# Fitting a minibinder to a Xanthomonas DUF4189 protein

The starting design is a 67-residue minibinder that lays a short strand alongside a strand of its target, a DUF4189 domain-containing protein from Xanthomonas, and rests two helices on the surface nearby.

Target sequence: MSQSQAAPQEAPRPTGYWVKTWGAIAMGAGDGWNSLGVTTGKASKSEAEADALRRCSSDGVKDCRIGLTYQNQCAAVAEPQIGGRAYLDGLTNFVAAGSEKAAGDVAMQRCEQDNRAVTGMQCKVIYTACSKAVFKRY

Starting binder: VKEELYGFERAEDLVAYIKAKMAEGPLSEEEREEIEEMARIFLLQDNEEDIDLILRFFKEEGLPLNV

The predicted pose of the binder on its target:
Amino acid sequence: MSQSQAAPQEAPRPTGYWVKTWGAIAMGAGDGWNSLGVTTGKASKSEAEADALRRCSSDGVKDCRIGLTYQNQCAAVAEPQIGGRAYLDGLTNFVAAGSEKAAGDVAMQRCEQDNRAVTGMQCKVIYTACSKAVFKRY
Amino acid sequence: VKEELYGFERAEDLVAYIKAKMAEGPLSEEEREEIEEMARIFLLQDNEEDIDLILRFFKEEGLPLNV
Repeated sequence: MSQSQAAPQEAPRPTGYWVKTWGAIAMGAGDGWNSLGVTTGKASKSEAEADALRRCSSDGVKDCRIGLTYQNQCAAVAEPQIGGRAYLDGLTNFVAAGSEKAAGDVAMQRCEQDNRAVTGMQCKVIYTACSKAVFKRY
Repeated sequence: VKEELYGFERAEDLVAYIKAKMAEGPLSEEEREEIEEMARIFLLQDNEEDIDLILRFFKEEGLPLNV
């Protein structure tokens, strides 16, 4: 009994390649506010971090530190607030996830948990973004 | 972790690639991981057609995809 089949079809050949990109978020304390330096679409981790720190420091804030570095993902920042203003003694949350919504939801949940003892506090997602890959054709 | 991933500009071409691979036999663990990584690139793009196609195809074929 013969078990012949049609000749196998070859898989399509790749037409290019995706280059994953980096994003970063830095934060530091200004006078009565938080400075946030953000970037996406950078070729390397170090470039993204340097750009985020530079942006965070652009108004003279001197204690900027990286809160999150991420690649080919989305990110969110959730900030504890009192009266619509940043609560500077609270715990700001930085989350990377596969979508802006997922990152925002987790950041919000963590912010509410981490700051639950603060009277009159409401967390707010103040930033979302994605650092998307770029396609390069052959 | 690779910073470059060979692939396809549109999700329909990725789906055709995956279908051809599955026609050759069961996907290896390595092939499934590569295909999943390729698919996640489209989930971050702003093309709703590509996103919908990827999600429907992976669901219909029982292929894992962490979002």

The binder's Leu5 and Gly7 pair with the target's backbone at Thr15, Gly16 and Trp18. Binder Phe8 and the first helix hold the target loop around Pro12, while the second helix covers target Trp18 and reaches toward target Asn72 and Lys132. Below, residues belong to the binder unless marked as the target's.

All structures and effects here come from comparing computer predictions of the interface, and none is measured. Each mutant is built from the current lead, initially the starting design, and judged against it.

## The N-terminus and the strand pairing

Glu3 only grazes target Trp18, Val19 and Lys20. Might the Glu3Val mutant be expected to bind more poorly? No; predicted binding is similar, and the change is dropped. Valine brushes the same residues, so trading a charge for a hydrophobic group seems to gain nothing here.

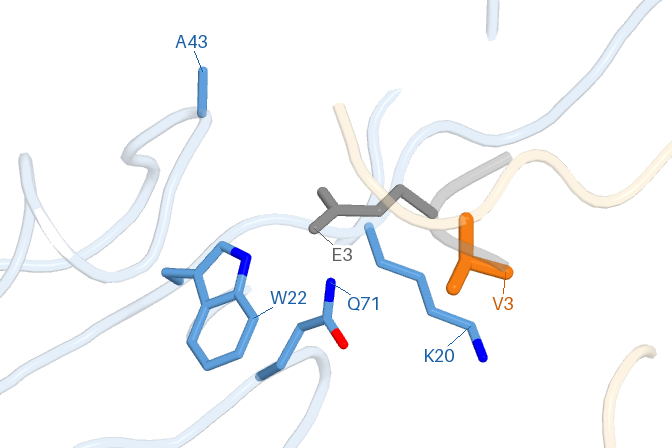
Glu3Val near target Lys20 and Gln71, with the old side chain gray, the new one orange and target residues blue. Throughout, dashed lines are the polar contacts of just the one model drawn; the text follows the consensus of the predictions, so the two can differ.

Glu4 rests on target Tyr17, while Lys19 has no lasting contact. Is Glu4Tyr with Lys19Gln enhancing, neutral or detrimental? Neutral for predicted affinity, so neither is kept. Tyr4 also reaches target Val19, Glu3 hydrogen-bonds to target Gln71, and Gln19 stays uninvolved. The added contacts bring no evident benefit.

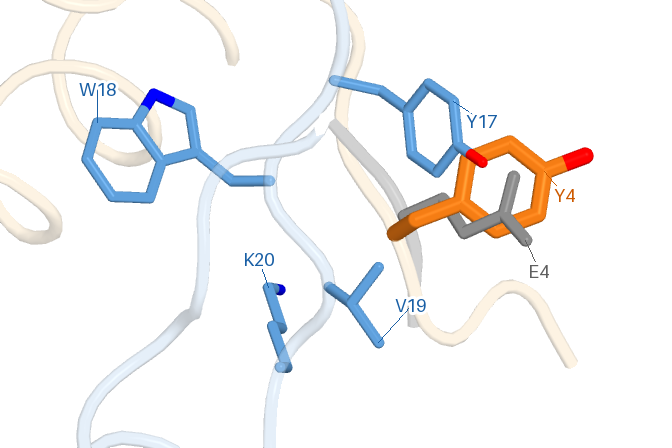
Glu4Tyr beside target Tyr17 and Val19.

Gln45 lies against target Trp18 and hydrogen-bonds to the backbone of target Ala133. Would Gln45Met, together with Glu4Tyr, raise or lower binding? Neither, in the prediction, and the current lead stays. Tyr4 behaves as before, while Met45 loses the hydrogen bond but touches target Trp18, Lys132 and Ala133. Broader packing may offset the lost bond.

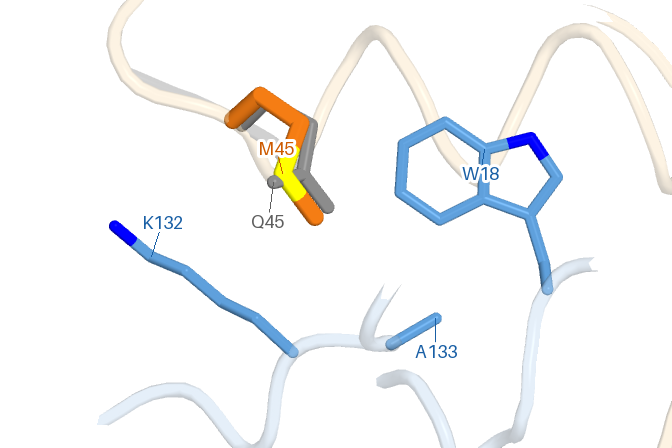
Gln45Met among target Trp18, Lys132 and Ala133.

Lys2 makes only glancing contact with target Lys20. What does Lys2Gly do to recognition of the target? Modelled recognition looks essentially the same, and lysine remains. Glycine has no persistent contact, which suggests that the side chain contributes little.

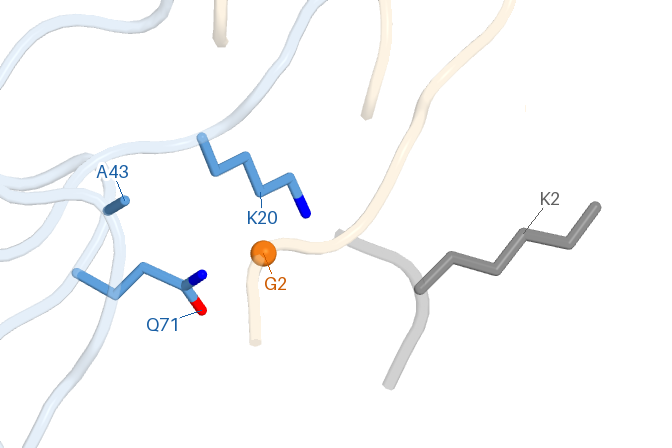
Lys2Gly near target Lys20, Ala43 and Gln71, with the old binder overlaid on the new pose.

Glu3 still sits loosely beside target Trp18, Val19 and Lys20. Is Glu3Asn harmful or helpful? Helpful, according to the prediction, and this mutant becomes the current lead. Asn3 forms a backbone-to-backbone hydrogen bond with target Lys20 and also bonds to target Gln71. Since valine gives no gain, the benefit probably comes from a short polar amide that helps extend the strand pairing, beyond simply removing a charge.

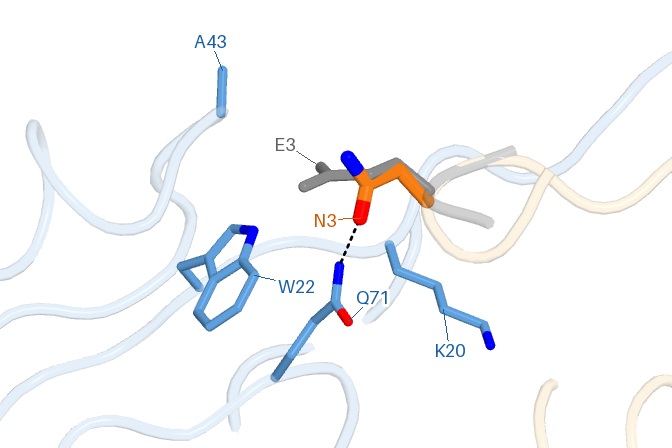
Glu3Asn with target Lys20, Trp22, Ala43 and Gln71.

## The strand and the end of the second helix

Glu9 touches target Phe135 and forms a salt bridge with target Arg137, while Gln45 engages target Trp18 and Ala133. Might Glu9Lys with Gln45Arg bind more poorly? Yes, poorer binding is expected, and both are discarded. Arg45 keeps glutamine's contacts, but Lys9 brings a positive charge close to target Arg137, and Asp46 loses its salt bridge to target Lys132. Repulsion is a plausible cause, though neither change is tested alone.

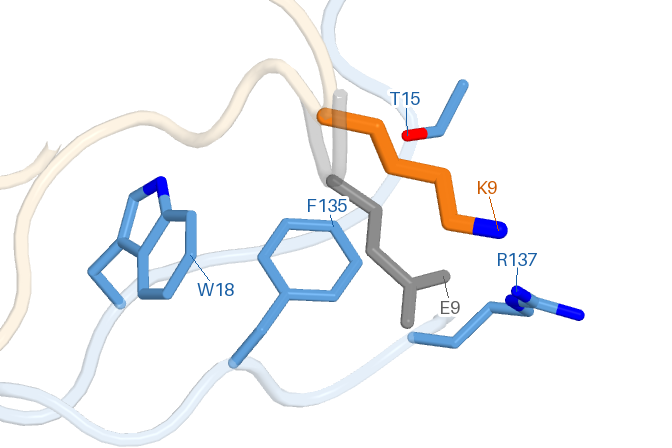
Glu9Lys beside target Phe135 and Arg137.

Leu44 leans on target Asn72, and Asp46 pairs with target Lys132. How would you classify Leu44Val with Asp46Gln: enhancing, neutral or detrimental? Enhancing for predicted affinity, and both join the current lead. Val44 meets target Asn72, Gln73 and Lys132, while Gln46 trades the salt bridge for packing against target Cys130 and Lys132. Ile41 also reaches target Lys20. Together, the changes may let the helix settle more closely.

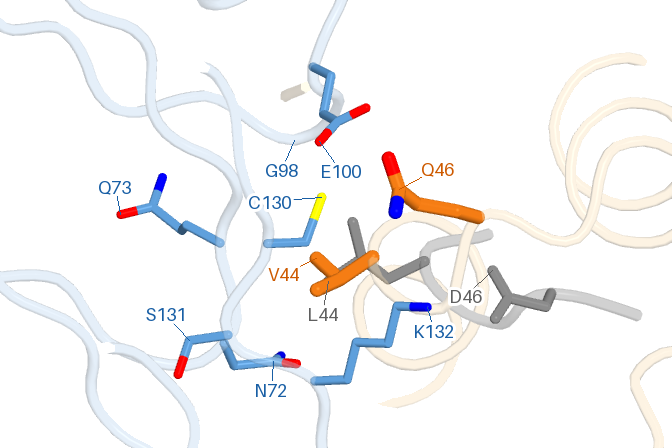
Leu44Val and Asp46Gln among target Asn72, Gln73, Cys130 and Lys132.

Tyr6 lies on target Tyr17 and Tyr138, while Arg40 scarcely reaches target Asn72. Relative to the current lead, would Tyr6Pro with Arg40Gln be expected to raise or lower binding? Raise it, most likely, and both are carried forward. Pro6 sits against target Pro14, Gln40 rests on target Asn72 and Gly98 and hydrogen-bonds to their backbones, and Asn3 gains a bond to the backbone of target Ala43. Proline may steady the strand while the amide anchors the helix, but their contributions cannot be separated.

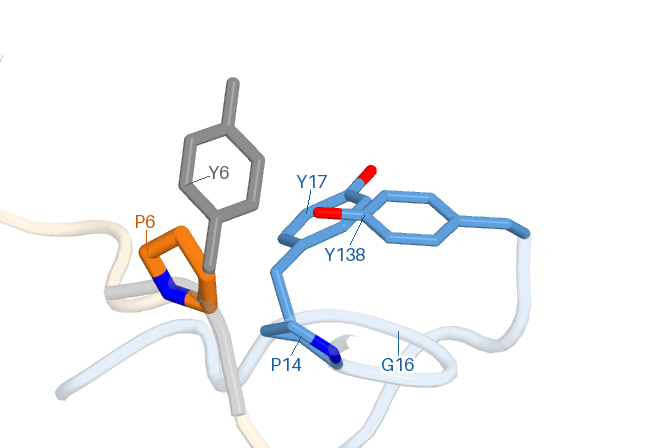
Tyr6Pro near target Pro14, Tyr17 and Tyr138.

Gly7 pairs with the backbone of target Thr15 and Gly16, and Val44 now touches target Asn72, Gln73 and Cys74. How does Gly7Gln with Val44Leu affect recognition? Predicted recognition suffers greatly, and the mutant is rejected. Gln7 abandons that pairing for contacts with target Tyr17 and Trp18, Asn3 loses its hydrogen bonds, and Leu44 exchanges target Cys74 for Lys132. Earlier designs accommodate Leu44, so the likelier culprit is a side chain at position 7 disturbing the strand.

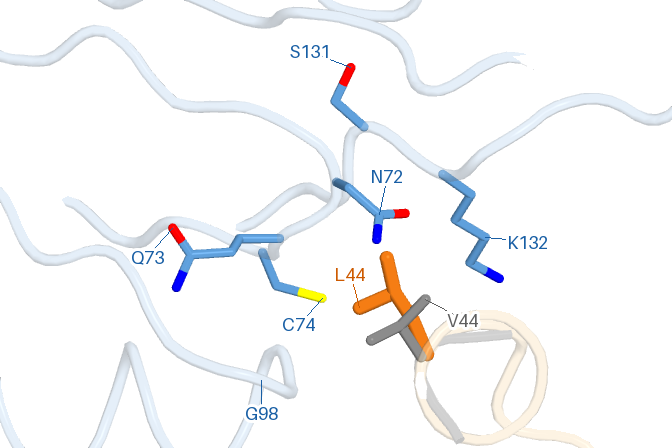
Val44Leu near target Asn72, Gln73, Cys74 and Lys132, with the old binder overlaid on the new pose.

Leu43 just skims target Gly98. Is Leu43Val harmful or helpful? Neither, by the prediction, so leucine stays. Valine is equally peripheral. Elsewhere, Asn3 and Gln40 lose some contacts while Glu37, Val44 and Gln45 gain others, perhaps balancing out.

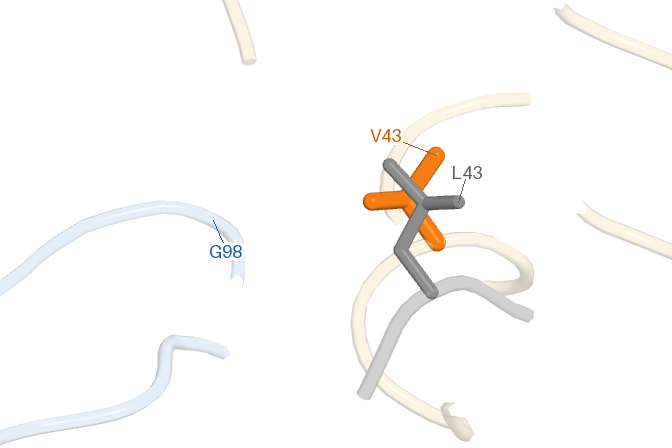
Leu43Val beside target Gly98.

Glu9 bridges to target Arg137, and Val44 nestles against target Asn72, Gln73 and Cys74. Might Glu9Gln with Val44Arg weaken binding? Yes, weaker binding is predicted, and neither is retained. Gln9 keeps target Phe135 but loses the salt bridge. Arg44 touches target Gly98 and bonds to the backbone of target Asn72, which Gln40 releases. Either loss could matter, although both mutants lacking the acid at position 9 fare worse.

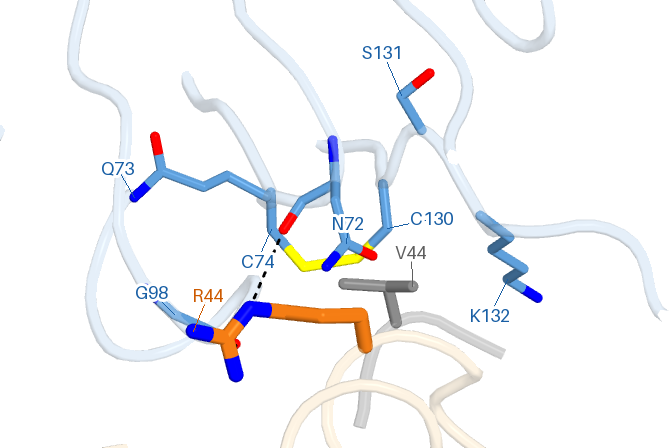
Val44Arg among target Asn72, Gln73, Cys74 and Gly98.

## Around the target's Trp18 and proline-rich segment

Gln40 grips target Asn72 and Gly98, while Ile41 fits among target Trp18, Lys20, Asn72 and Ala133. Is Gln40Arg with Ile41Glu enhancing, neutral or detrimental? Strongly detrimental to predicted affinity, so the current lead stands. Arg40 has no stable contact. Glu41 keeps target Trp18 and hydrogen-bonds to target Asn72, but leaves the other two partners. The pair probably removes an anchor while placing a charge where hydrophobic packing is preferred.

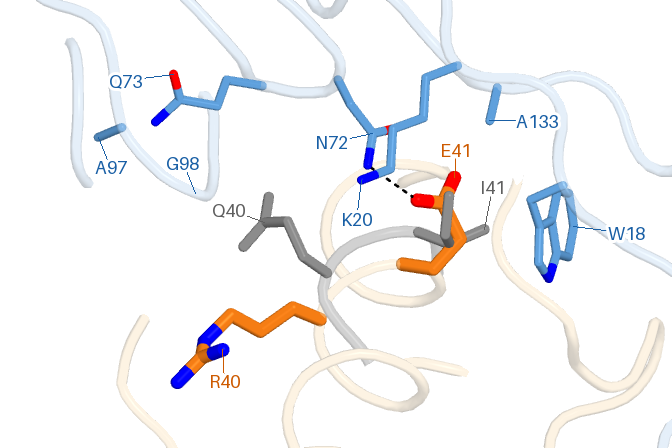
Ile41Glu and Gln40Arg with target Trp18, Lys20, Asn72, Gly98 and Ala133.

Phe8 spans target Pro12, Arg13 and Pro14, and Lys21 touches target Ala11. Would Phe8Ile with Lys21Met be expected to raise or lower binding? Lower it sharply, and both are dropped. Ile8 keeps the backbone bond to target Trp18 but covers only target Pro14, while Met21 and binder Tyr17 lose target Ala11. A flat aromatic ring probably suits these prolines better than a branched chain, though Lys21Met may share the blame.

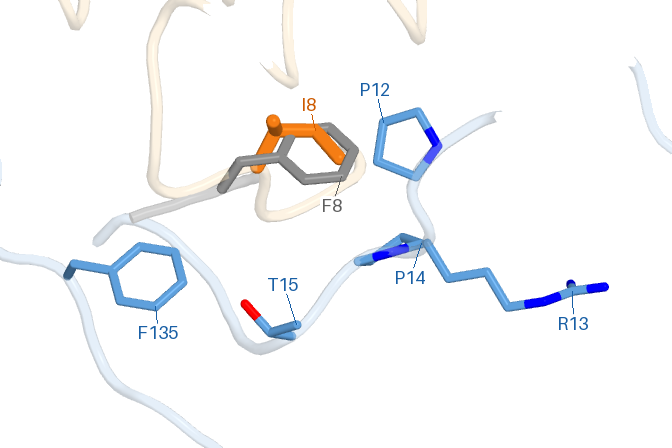
Phe8Ile against target Pro12, Arg13 and Pro14.

Pro6 touches target Pro14, while Gln46 lies against target Cys130 and Lys132 and hydrogen-bonds to target Glu100. What happens to recognition with Pro6Trp and Gln46Asp? It is predicted to suffer, and the mutant is set aside. Trp6 finds no extra partner despite its size. Asp46 regains the salt bridge to target Lys132 but loses the other contacts, and Gln40 loses its backbone bonds. The salt bridge apparently cannot make up for these losses.

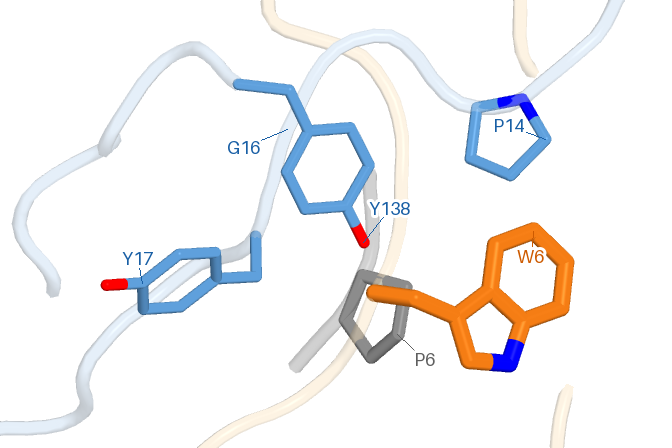
Pro6Trp near target Pro14, Tyr17 and Tyr138.

Ala20 rests on target Ala11, and Gln40 bonds to target Asn72 and Gly98. Is Ala20Leu with Gln40Arg harmful or helpful? Harmful, the prediction suggests, so neither is adopted. Leu20 still reaches only target Ala11, and Arg40 hardly meets target Asn72. Binder Tyr17 and Gln46 also shed contacts. This fits an anchoring role for Gln40, although the bulkier leucine may contribute.

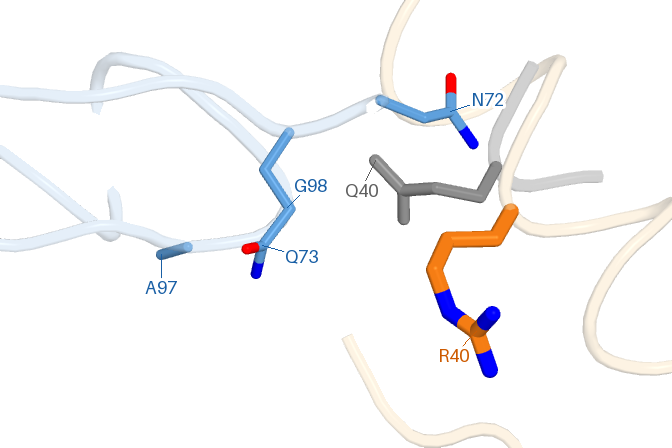
Gln40Arg beside target Asn72, Gln73, Ala97 and Gly98.

Ile41 touches target Trp18, Lys20, Asn72 and Ala133. Might Ile41Arg on its own bind more poorly? Yes, much poorer binding is expected, and isoleucine stays. Arg41 retains packing only with target Trp18 and puts its charge near target Lys20, while Gln40 loses target Asn72. Both repulsion and poor fit are plausible.

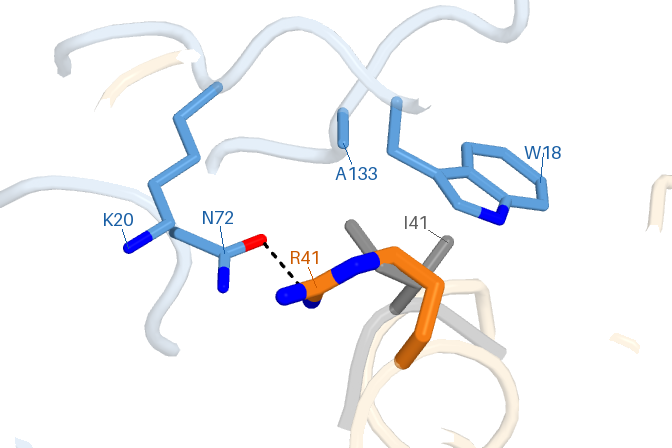
Ile41Arg among target Trp18, Lys20, Asn72 and Ala133.

Ile41Met puts an unbranched hydrophobic side chain among those same partners of isoleucine. Is it enhancing, neutral or detrimental? Strongly detrimental to computed affinity, and it is not kept. Met41 retains all but target Ala133, yet Gln40 again loses target Asn72, and Asn3 loses target Ala43. Charge alone therefore cannot explain this position; isoleucine's compact, branched shape probably seats the helix.

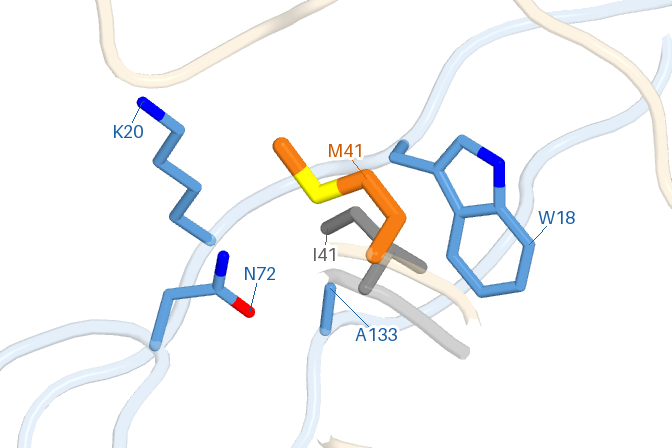
Ile41Met among target Trp18, Lys20, Asn72 and Ala133.

## The whole interface

The best design carries Glu3Asn, Tyr6Pro, Arg40Gln, Leu44Val and Asp46Gln. It is predicted to bind far better than the starting design, and its interface is modelled with confidence.

Final binder: VKNELPGFERAEDLVAYIKAKMAEGPLSEEEREEIEEMAQIFLVQQNEEDIDLILRFFKEEGLPLNV

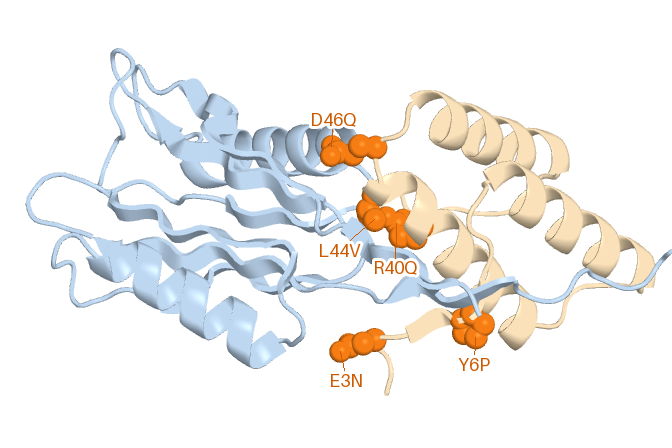
The final complex, with the target pale blue, the binder pale orange and side chains that differ from the start as orange spheres.

Against this target, the predictions favor a strand paired backbone to backbone through Leu5 and Gly7, extended by a short amide at position 3. They favor an aromatic ring at 8 over the target's prolines and an acid at 9 facing target Arg137. On the second helix, the clearest preference is for isoleucine at 41 against target Trp18, which Phe42 and Gln45 also cover. Proline at 6, a small branched residue at 44 and hydrogen-bonding glutamines at 40 and 46 complete the favored pattern, although these preferences, like those at 7, 8 and 9, rest on paired changes.

Positions 2, 4, 19 and 43 tolerate the substitutions tried. The predictions argue against a side chain at 7, losing the ring at 8 or the negative charge at 9, arginine at 40 or 44, and charged or long, flexible replacements for Ile41.